Interviewer: The target is the bacterial cell shape determination protein CcmA.

Target sequence: MAQNTAPAQTPISGPSIVAPLPTPSSRSPELNALLGKGSQFEGKLIFEGTVRIDGKFSGEIISTDQLIVGEGAEVKANVKVGTMTCLGDYQGDATASKAIELKAPAKVRGNLTTASIVIDRGVFFDGTCKMDTGSGPIPAKK

Starting binder: SSDDDSFSVDLIPKGSGNPRMERRMMRFQRRFQRRMRGMSRRERRRAFARFFREMNRMYKEMMAS

The two are predicted to dock like this:
């Protein structure tokens, strides 16, 4: 079986030598993940930056930036973030001041409050969503 | 500005039944929290990535033992 799908500069020199892998598949890149798969934590996370959770977490998550709930994750938490992206199981009340994005195969139960929401095809959602722009927690500059 | 940067990582590992390793993880976490207070924002972002890798590694060892 010959594969001529070249990443740009790969020379194809002969049919008798097959490169073992043209590239490694996209593995999980360096993640700011709190937990890998199979782990379980309970507590409070107040954090700046992008946080990805791939394991089980319960408690509270507060961040000024992004939370990513990875595929296969189970998060039971009150969440207050700027942006939330969910591909796993989430249950609780989430407030995302900028946006919430639910991607397949996410399963989400609970109450969501955000300025913008995108729900992809194939997402299971059971709860409420309120679109609320400007509960203004930070006073504006004059 | 009047922004208060309050960063906290207060995590309790669960599901292992290995209290020796759990104490080890909690001590590591407390030391990291103290070091975070002395870091710049740039340093904290890099340190968090290392912290999460270490926490994941320690959790795997706890579950394997």
């Amino acid at each position: 079986m010959a594969q001529n799908t070249a990443p740009a500069q790969t020379p194809i020199s002969g049919p008798s030598i097959v490169a073992p892998l043209p590239t490694p598949s996209s593995r999980s890149p360096e993640l700011n993940a709190l937990l890998g798969k199979g782990s379980q934590f309970e507590g409070k996370l107040i954090f700046e930056g992008t946080v990805r959770i791939d394991g089980k977490f319960s408690g509270e998550i507060i961040s000024t930036d992004q939370l990513i709930v990875g595929e296969g994750a189970e998060v039971k938490a009150n969440v207050k973030v700027g942006t939330m992206t969910c591909l796993g199981d989430y249950q609780g009340d989430a407030t995302a001041s900028k946006a919430i994005e639910l991607k397949a195969p996410a399963k989400v139960r609970g109450n969501l409050t955000t300025a913008s929401i995108v729900i992809d095809r194939g997402v299971f959602f059971d709860g409420t969503c309120k679109m609320d722009t400007g509960s203004g927690p930070i006073p504006a500059k004059k | 500005s009047s922004d208060d940067d309050s960063f906290s990582v207060d995590l309790i590992p669960k599901g292992s039944g290995n209290p020796r390793m759990e104490r080890r993880m909690m001590r590591f976490q407390r030391r990291f929290q103290r070091r975070m207070r002395g870091m710049s924002r740039r340093e904290r972002r890099r340190a968090f990535a290392r912290f999460f890798r270490e926490m994941n590694r320690m959790y795997k060892e706890m579950m394997a033992s």

Designer: All structures and effects on binding here are a model's predictions, presumably reasonable guesses, but not measurements.

Interviewer: Is leucine in place of the binder's Phe52 likely to make it stickier toward the target?

Designer: Yes, it is predicted to be stickier, and this becomes the working design. On the binder's second helix, Phe52 rests against target Ala33, whereas leucine meets Leu34. Binder Phe48 also gains contact with target Val51, so the smaller side chain may let the helix settle more snugly.

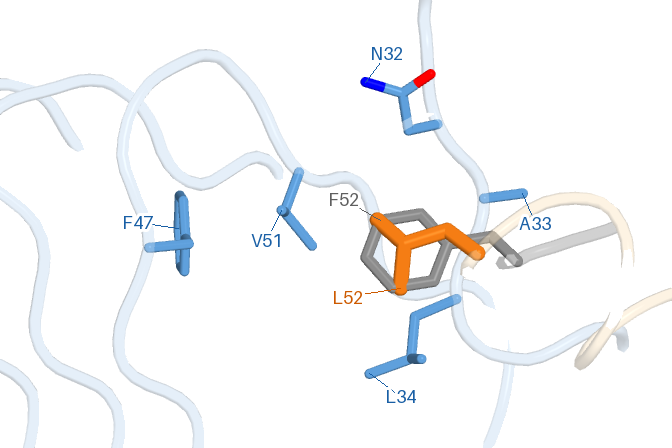
Leucine (orange) in place of Phe52 (gray), with target residues in blue, including Ala33, Leu34 and Val51. In every panel, a dashed line is a polar contact in that particular model; the description keeps to bonds found in a majority of the models.

Interviewer: Is threonine in place of the new Leu52 a favourable change?

Designer: No, it is predicted to be unfavourable, so leucine stays. Threonine touches target Ala33 as well as Leu34, but binder Phe7 loses contact with target Glu48. Threonine is polar and branched at its beta carbon, which probably suits a helix facing nonpolar residues less well.

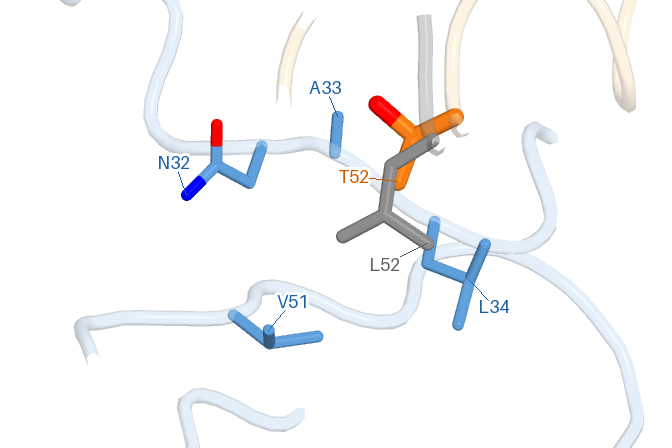
Threonine in place of Leu52, with target Ala33, Leu34 and Val51.

Interviewer: Does a variant with histidine in place of Asp4, glycine in place of Ser6 and phenylalanine in place of Met55 lose affinity?

Designer: No, it gains a great deal of predicted affinity, and all three mutations enter the working design. In the binder's opening loop, Ser6 lies against target Glu48, while glycine makes a backbone hydrogen bond with target Phe47, perhaps extending the neighbouring strand pairing. His4 grazes target Ile46, where aspartate has no lasting contact. On the second helix, Phe55 meets target Phe41 as methionine does, now with an aromatic ring. No single mutation can take the credit.

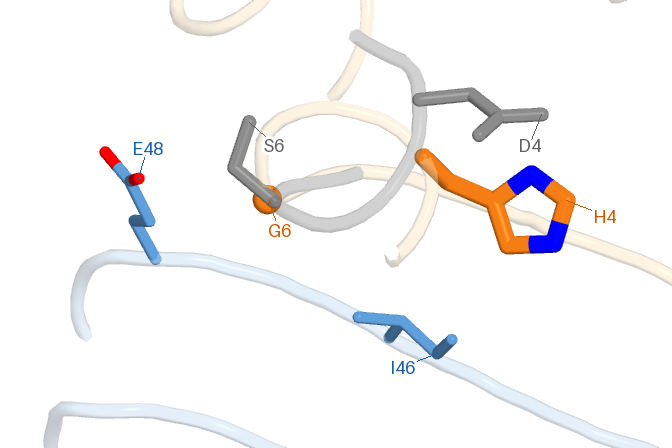
Glycine in place of Ser6 and histidine in place of Asp4, with target Ile46 and Glu48.

Interviewer: Do tyrosine in place of Lys14, isoleucine in place of Ala49 and tyrosine in place of Asn56 cost us any binding?

Designer: No, predicted binding holds about level, and the working design stays as it is. Just past the binder's strand, Tyr14 keeps the backbone bond to target Gln40 but gives up lysine's salt bridge with Glu42. On the second helix, position 49 shifts from target Asn32 to Leu31. Tyr56 bonds to the backbone of target Lys37 instead of Gly36 and spreads over Leu34, Gly36 and Ser39. Gains and losses may cancel.

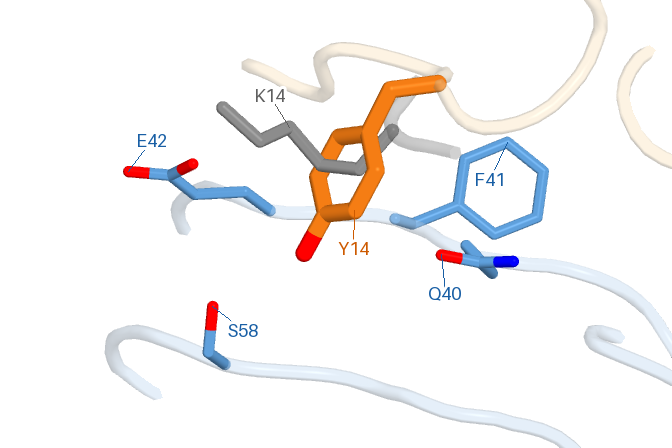
Tyrosine in place of Lys14, with target Gln40, Phe41 and Glu42.

Interviewer: Are threonine in place of Leu11 and arginine in place of Lys60 likely to make the binder stickier?

Designer: No, it is predicted to be far less sticky, and neither is kept. Leu11 reaches from the binder's strand to target Phe57, while Lys60, on the second helix, has no regular partner. The variant cannot be placed reliably on the target, so its contacts are unknown. Losing a hydrophobic anchor at position 11 is a plausible cause, though not an isolated one.

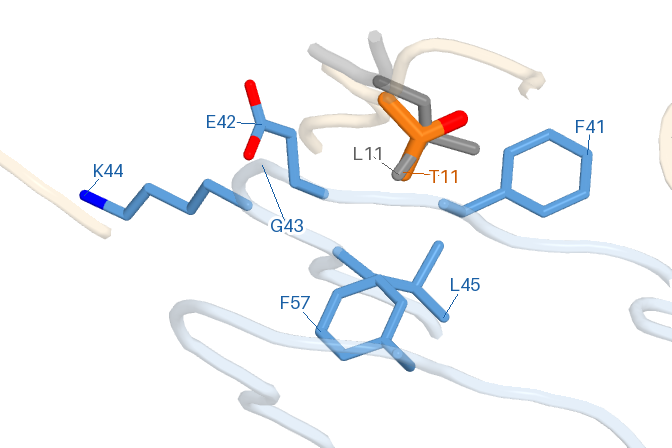
Threonine in place of Leu11, with target Phe41, Leu45 and Phe57.

Interviewer: Is it favourable to put lysine in place of Asp5, valine in place of Phe48 and valine in place of Leu52?

Designer: No, the prediction is strongly unfavourable, and the variant is dropped. In the working design, Phe48 covers target Leu45, Phe47 and Val51, Leu52 meets target Ala33, and the loop residue Asp5 only brushes target Glu48. No dependable arrangement emerges for the variant. Two short valines might leave the nonpolar surface poorly covered and weaken the helix.

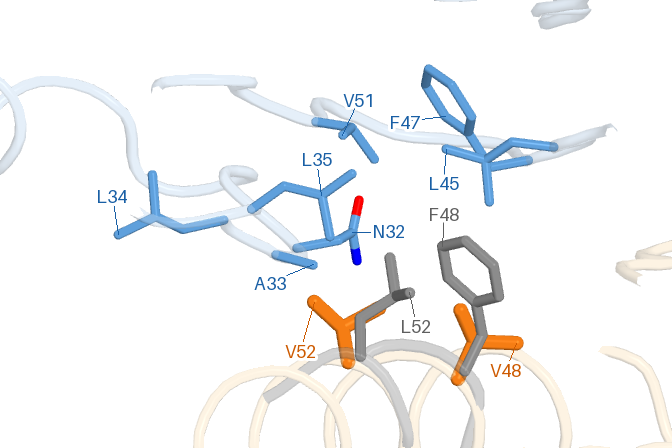
Valines in place of Phe48 and Leu52, laid onto the earlier design's pose, with target Ala33, Leu45, Phe47 and Val51.

Interviewer: Is affinity lost with tryptophan in place of Phe7, methionine in place of Phe48 and aspartate in place of Phe55?

Designer: Yes, much predicted affinity is lost, so the phenylalanines stay. Binder Phe7 lies against target Phe47 and Glu48, binder Phe48 against the patch around target Phe47, and binder Phe55 against target Phe41. The variant's position is too uncertain to read new contacts. A charge beside Phe41 would probably be costly, but any of the mutations could contribute.

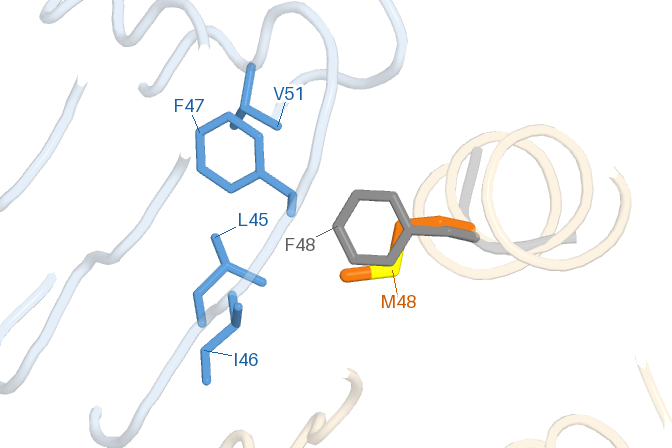
Methionine in place of Phe48, laid onto the earlier design's pose, with target Leu45, Phe47 and Val51.

Interviewer: Do isoleucine in place of Val9 and valine in place of Leu52 cost us anything?

Designer: Yes, predicted binding falls sharply, and both are discarded. On the binder's strand, Ile9 presses on target Leu45, which valine only skims. Val52 adds target Leu34 to Ala33, while binder Gly6 loses its bond to target Phe47. These contacts hardly explain so large a drop, though it fits the idea that position 52 dislikes beta branching.

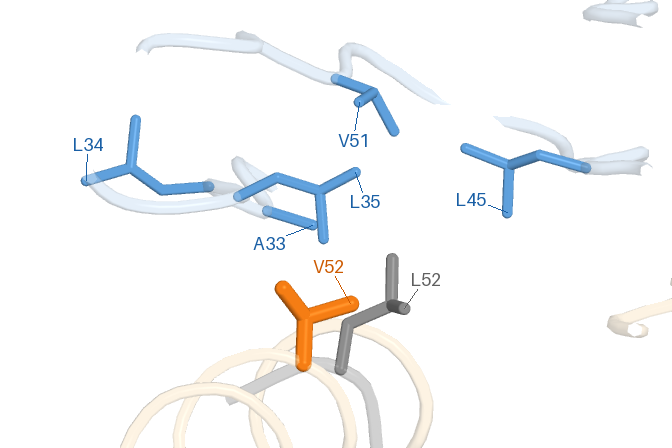
Valine in place of Leu52, with target Ala33, Leu34 and Leu45.

Interviewer: Is valine in place of Ile12 likely to make the binder stickier?

Designer: No, predicted binding is about unchanged, and isoleucine stays. Either residue joins the binder's strand to target Glu42 through a backbone hydrogen bond, which apparently does not need the extra methyl group.

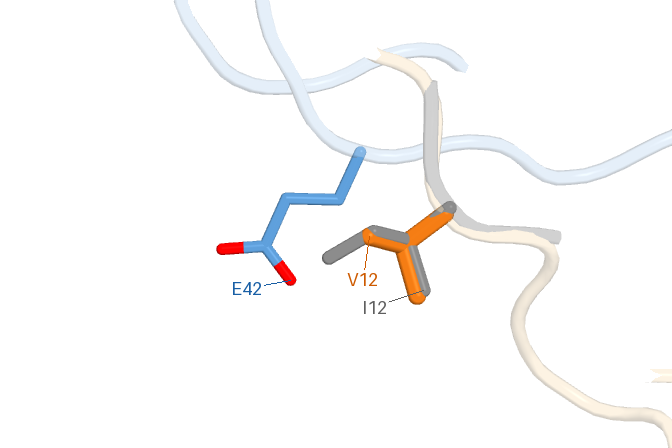
Valine in place of Ile12, with target Glu42.

Interviewer: Could you say whether leucine in place of Gly15 is favourable?

Designer: It is predicted to be unfavourable, so glycine remains. Gly15, in the loop after the binder's strand, lightly touches target Gln40, and leucine finds no steady partner. That small difference explains little; the loop may need a backbone shape that glycine adopts more easily.

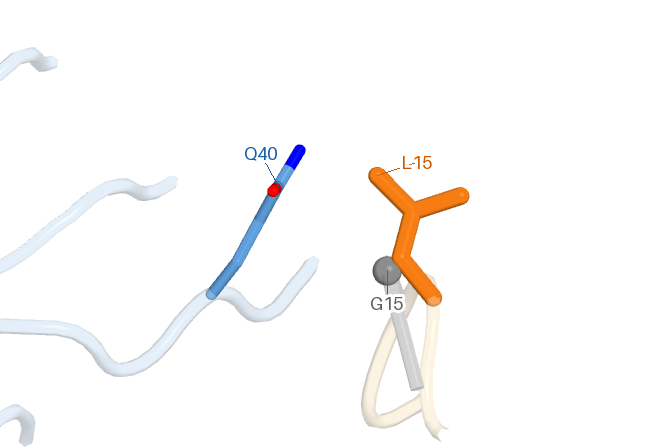
Leucine in place of Gly15, with target Gln40.

Interviewer: Does the variant with tyrosine in place of Val9 and aspartate in place of Ile12 lose affinity?

Designer: Yes, the predicted loss is large, and it is set aside. Tyr9, like valine, only grazes target Lys44 and Leu45, and Asp12 keeps the backbone bond to target Glu42. Elsewhere, binder Phe7, Leu11 and Met25 lose target Glu48, Phe57 and Phe41 respectively, although binder Leu52 and Tyr59 gain contacts. Aspartate is a poor strand former and may repel Glu42, but tyrosine could share the blame.

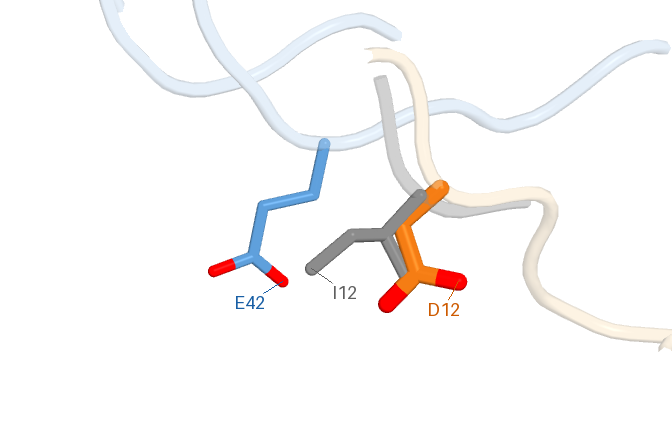
Aspartate in place of Ile12, with target Glu42.

Interviewer: Does serine in place of Asp5 cost us any binding?

Designer: No, modelled binding holds without a clear gain, so the working design is unchanged. Both residues merely brush target Glu48, and binder Tyr59 picks up target Gln40. Removing this loop's charge at position 5 seems to matter little by itself.

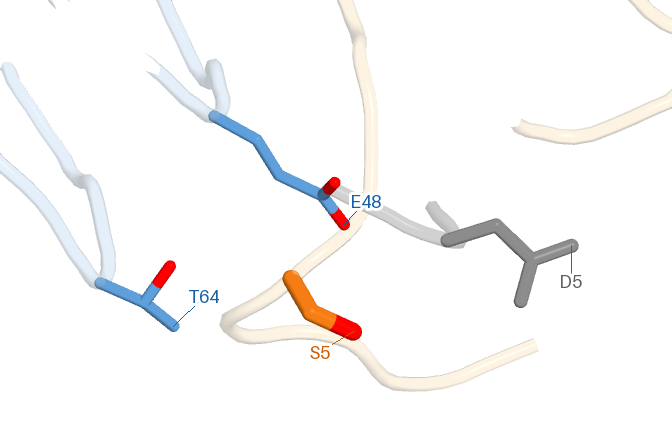
Serine in place of Asp5, with the old binder laid onto the new pose, and target Glu48 and Thr64.

Interviewer: Are glycine in place of Asp5 and proline in place of Ala49 likely to make the binder stickier?

Designer: Yes, it is predicted to be stickier, and both join the working design. The contacts do not show why: position 5 still skims target Glu48, and position 49 still rests on target Asn32. Glycine may loosen the loop, or proline, usually disruptive in a helix, may bend this one usefully. Their effects cannot be separated.

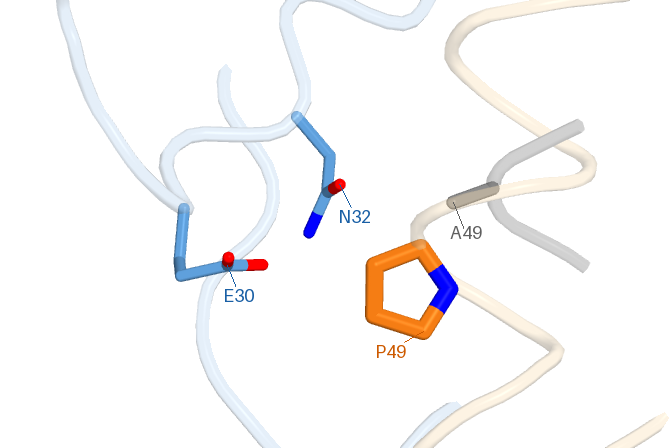
Proline in place of Ala49, with target Glu30 and Asn32.

Interviewer: Are valine in place of Phe7, valine in place of Arg53 and arginine in place of Tyr59 favourable together?

Designer: No, they are predicted to be very unfavourable, and none is kept. Val7 scarcely reaches target Phe47 and Glu48, which phenylalanine covers. On the second helix, Val53 loses a faint contact with target Asn32. Arg59 still lies against target Ser39 and Phe41 but lacks tyrosine's hydrogen bond to the Gln40 backbone, and binder Asn56 loses its bond to target Gly36. Poorer packing and lost bonds may both matter, even though binder Phe48 gains target Val51.

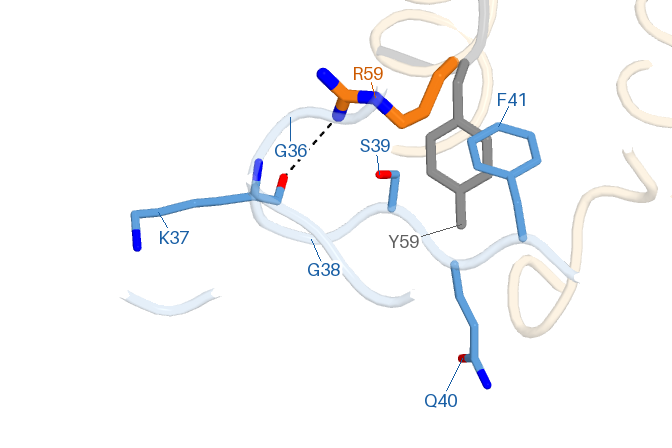
Arginine in place of Tyr59, with target Gly36, Ser39, Gln40 and Phe41.

Interviewer: Does the variant with proline in place of Gly6 and tyrosine in place of Asp10 lose affinity?

Designer: Yes, predicted affinity is lost, and the working design stands. Proline has no backbone amide hydrogen to donate, and it leans on target Glu48 instead of bonding to Phe47. On the binder's strand, Tyr10 keeps the backbone bond to target Lys44. The rigid proline is a natural suspect, but tyrosine is not ruled out.

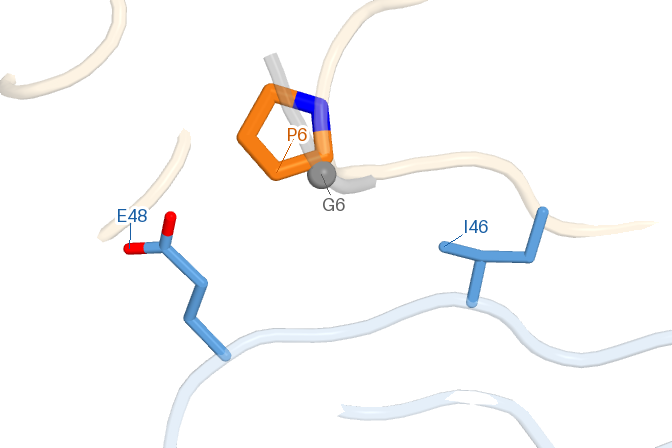
Proline in place of Gly6, with target Ile46 and Glu48.

Interviewer: Do tryptophan in place of Ile12 and methionine in place of Asn56 cost us anything?

Designer: Yes, computed binding drops, so neither is carried forward. Trp12 retains the backbone bond to target Glu42. Met56 trades asparagine's hydrogen bond with target Gly36 for nonpolar contact with Leu35 and Phe41. That may be a poor trade, or the bulky tryptophan may sit badly on the strand.

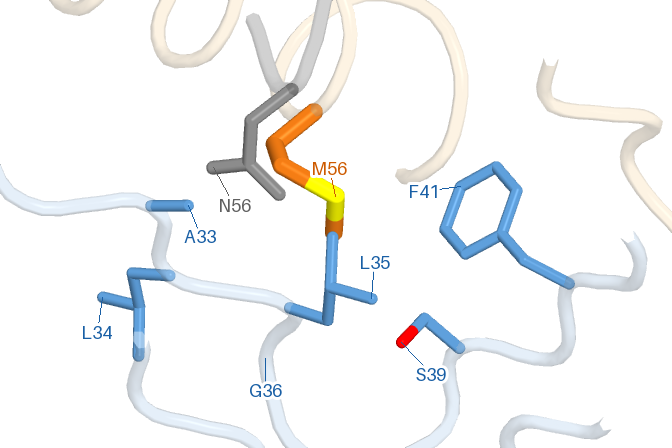
Methionine in place of Asn56, with target Leu35, Gly36 and Phe41.

Interviewer: Is glycine in place of Ser8 likely to make the binder stickier?

Designer: No, binding is expected to be about the same, and serine stays. Glycine gives up serine's packing against target Ile46 but preserves the backbone bond to it, suggesting that this strand position works mainly through its backbone.

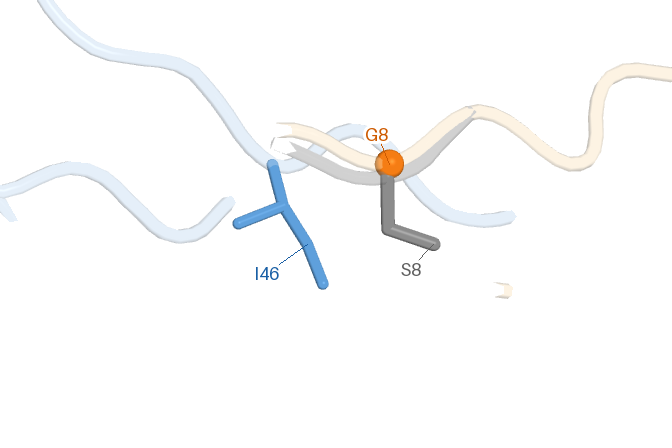
Glycine in place of Ser8, with target Ile46.

Interviewer: Is tyrosine in place of Asp3 a favourable change?

Designer: It is predicted to be neutral and is not adopted. Asp3, in the opening loop, has no settled contact, whereas tyrosine lies on target Ile46. Meanwhile binder Gly6 loses its bond to target Phe47. Either the new packing compensates, or that bond is worth little alone.

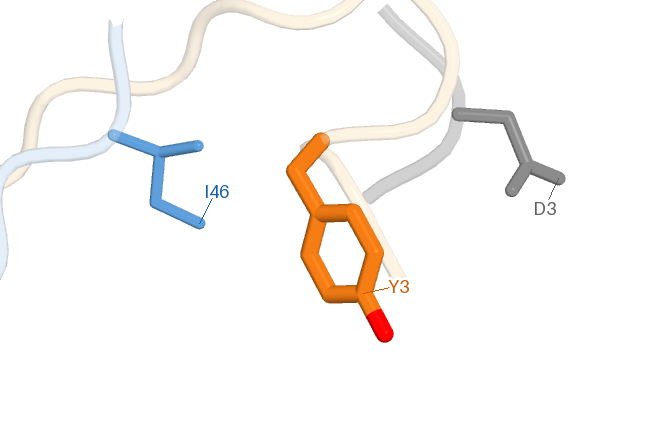
Tyrosine in place of Asp3, with the old binder laid onto the new pose, and target Ile46.

Interviewer: Is affinity lost with tyrosine in place of Ser8, isoleucine in place of Leu11 and asparagine in place of Tyr59?

Designer: Yes, predicted affinity falls steeply, and the variant is dropped. Tyr8 keeps its hold on target Ile46 and adds Lys44, while Ile11 adds target Phe41 to Gly43 and Phe57. The shorter Asn59 still touches target Phe41 but loses Ser39 and the bond to Gln40, and binder Gly6 loses its bond to target Phe47. Both variants replacing Tyr59 fare badly, which suggests it matters, though neither isolates it.

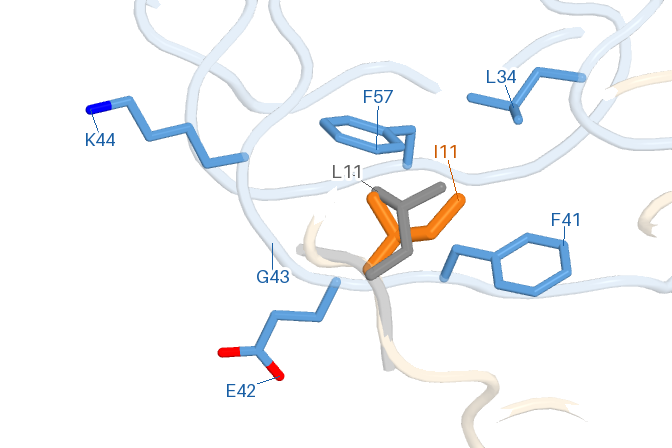
Isoleucine in place of Leu11, with target Phe41, Gly43 and Phe57.

Interviewer: Which design comes out best overall?

Designer: The working design with His4, Gly5, Gly6, Pro49, Leu52 and Phe55. It is predicted to bind far better than the starting binder, and its interface is modelled with confidence.

Final sequence: SSDHGGFSVDLIPKGSGNPRMERRMMRFQRRFQRRMRGMSRRERRRAFPRFLREFNRMYKEMMAS

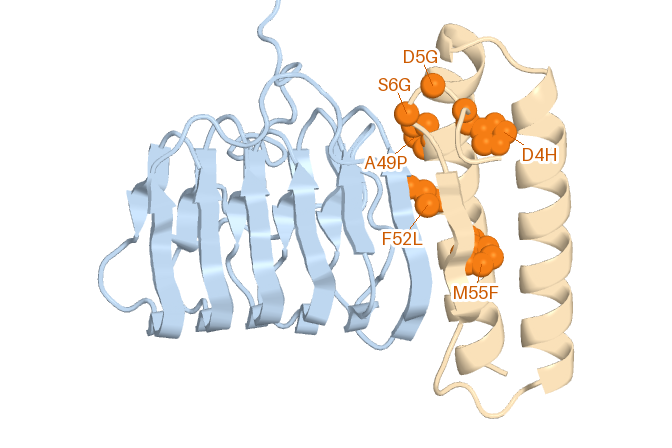
The whole final complex, with the target pale blue, the binder pale orange and side chains that differ from the start as orange spheres.

Interviewer: What does this target want from a binder?

Designer: The predictions favour a strand paired along the target's Gln40 to Phe47, with backbone bonds from binder positions 6, 8, 10, 12 and 14. Some side chains there can vary: serine or glycine serves at 8, and isoleucine or valine at 12. Glycine is preferred to leucine at 15, and the best design also has it at 5 and 6.

They also favour nonpolar cover beside that strand: binder Phe7 and Phe48 around target Phe47, binder Leu11 on target Phe57, and binder Pro13, Met25, Phe55 and Tyr59 around target Phe41. Leucine does best of the residues tried at 52. At the edges, binder Asn56 and Tyr59 bond to the target's backbone, binder Lys14 pairs with target Glu42, and binder Arg41 and Arg45 pair with target Glu48.

The predictions argue against beta-branched residues at 52. With less certainty, because those mutations come in groups, they also argue against shrinking the aromatics at 7, 48 and 59, a polar residue at 11, aspartate at 12 or 55, and proline at 6. Extra contacts alone are no guide, since several variants gain them while losing predicted affinity.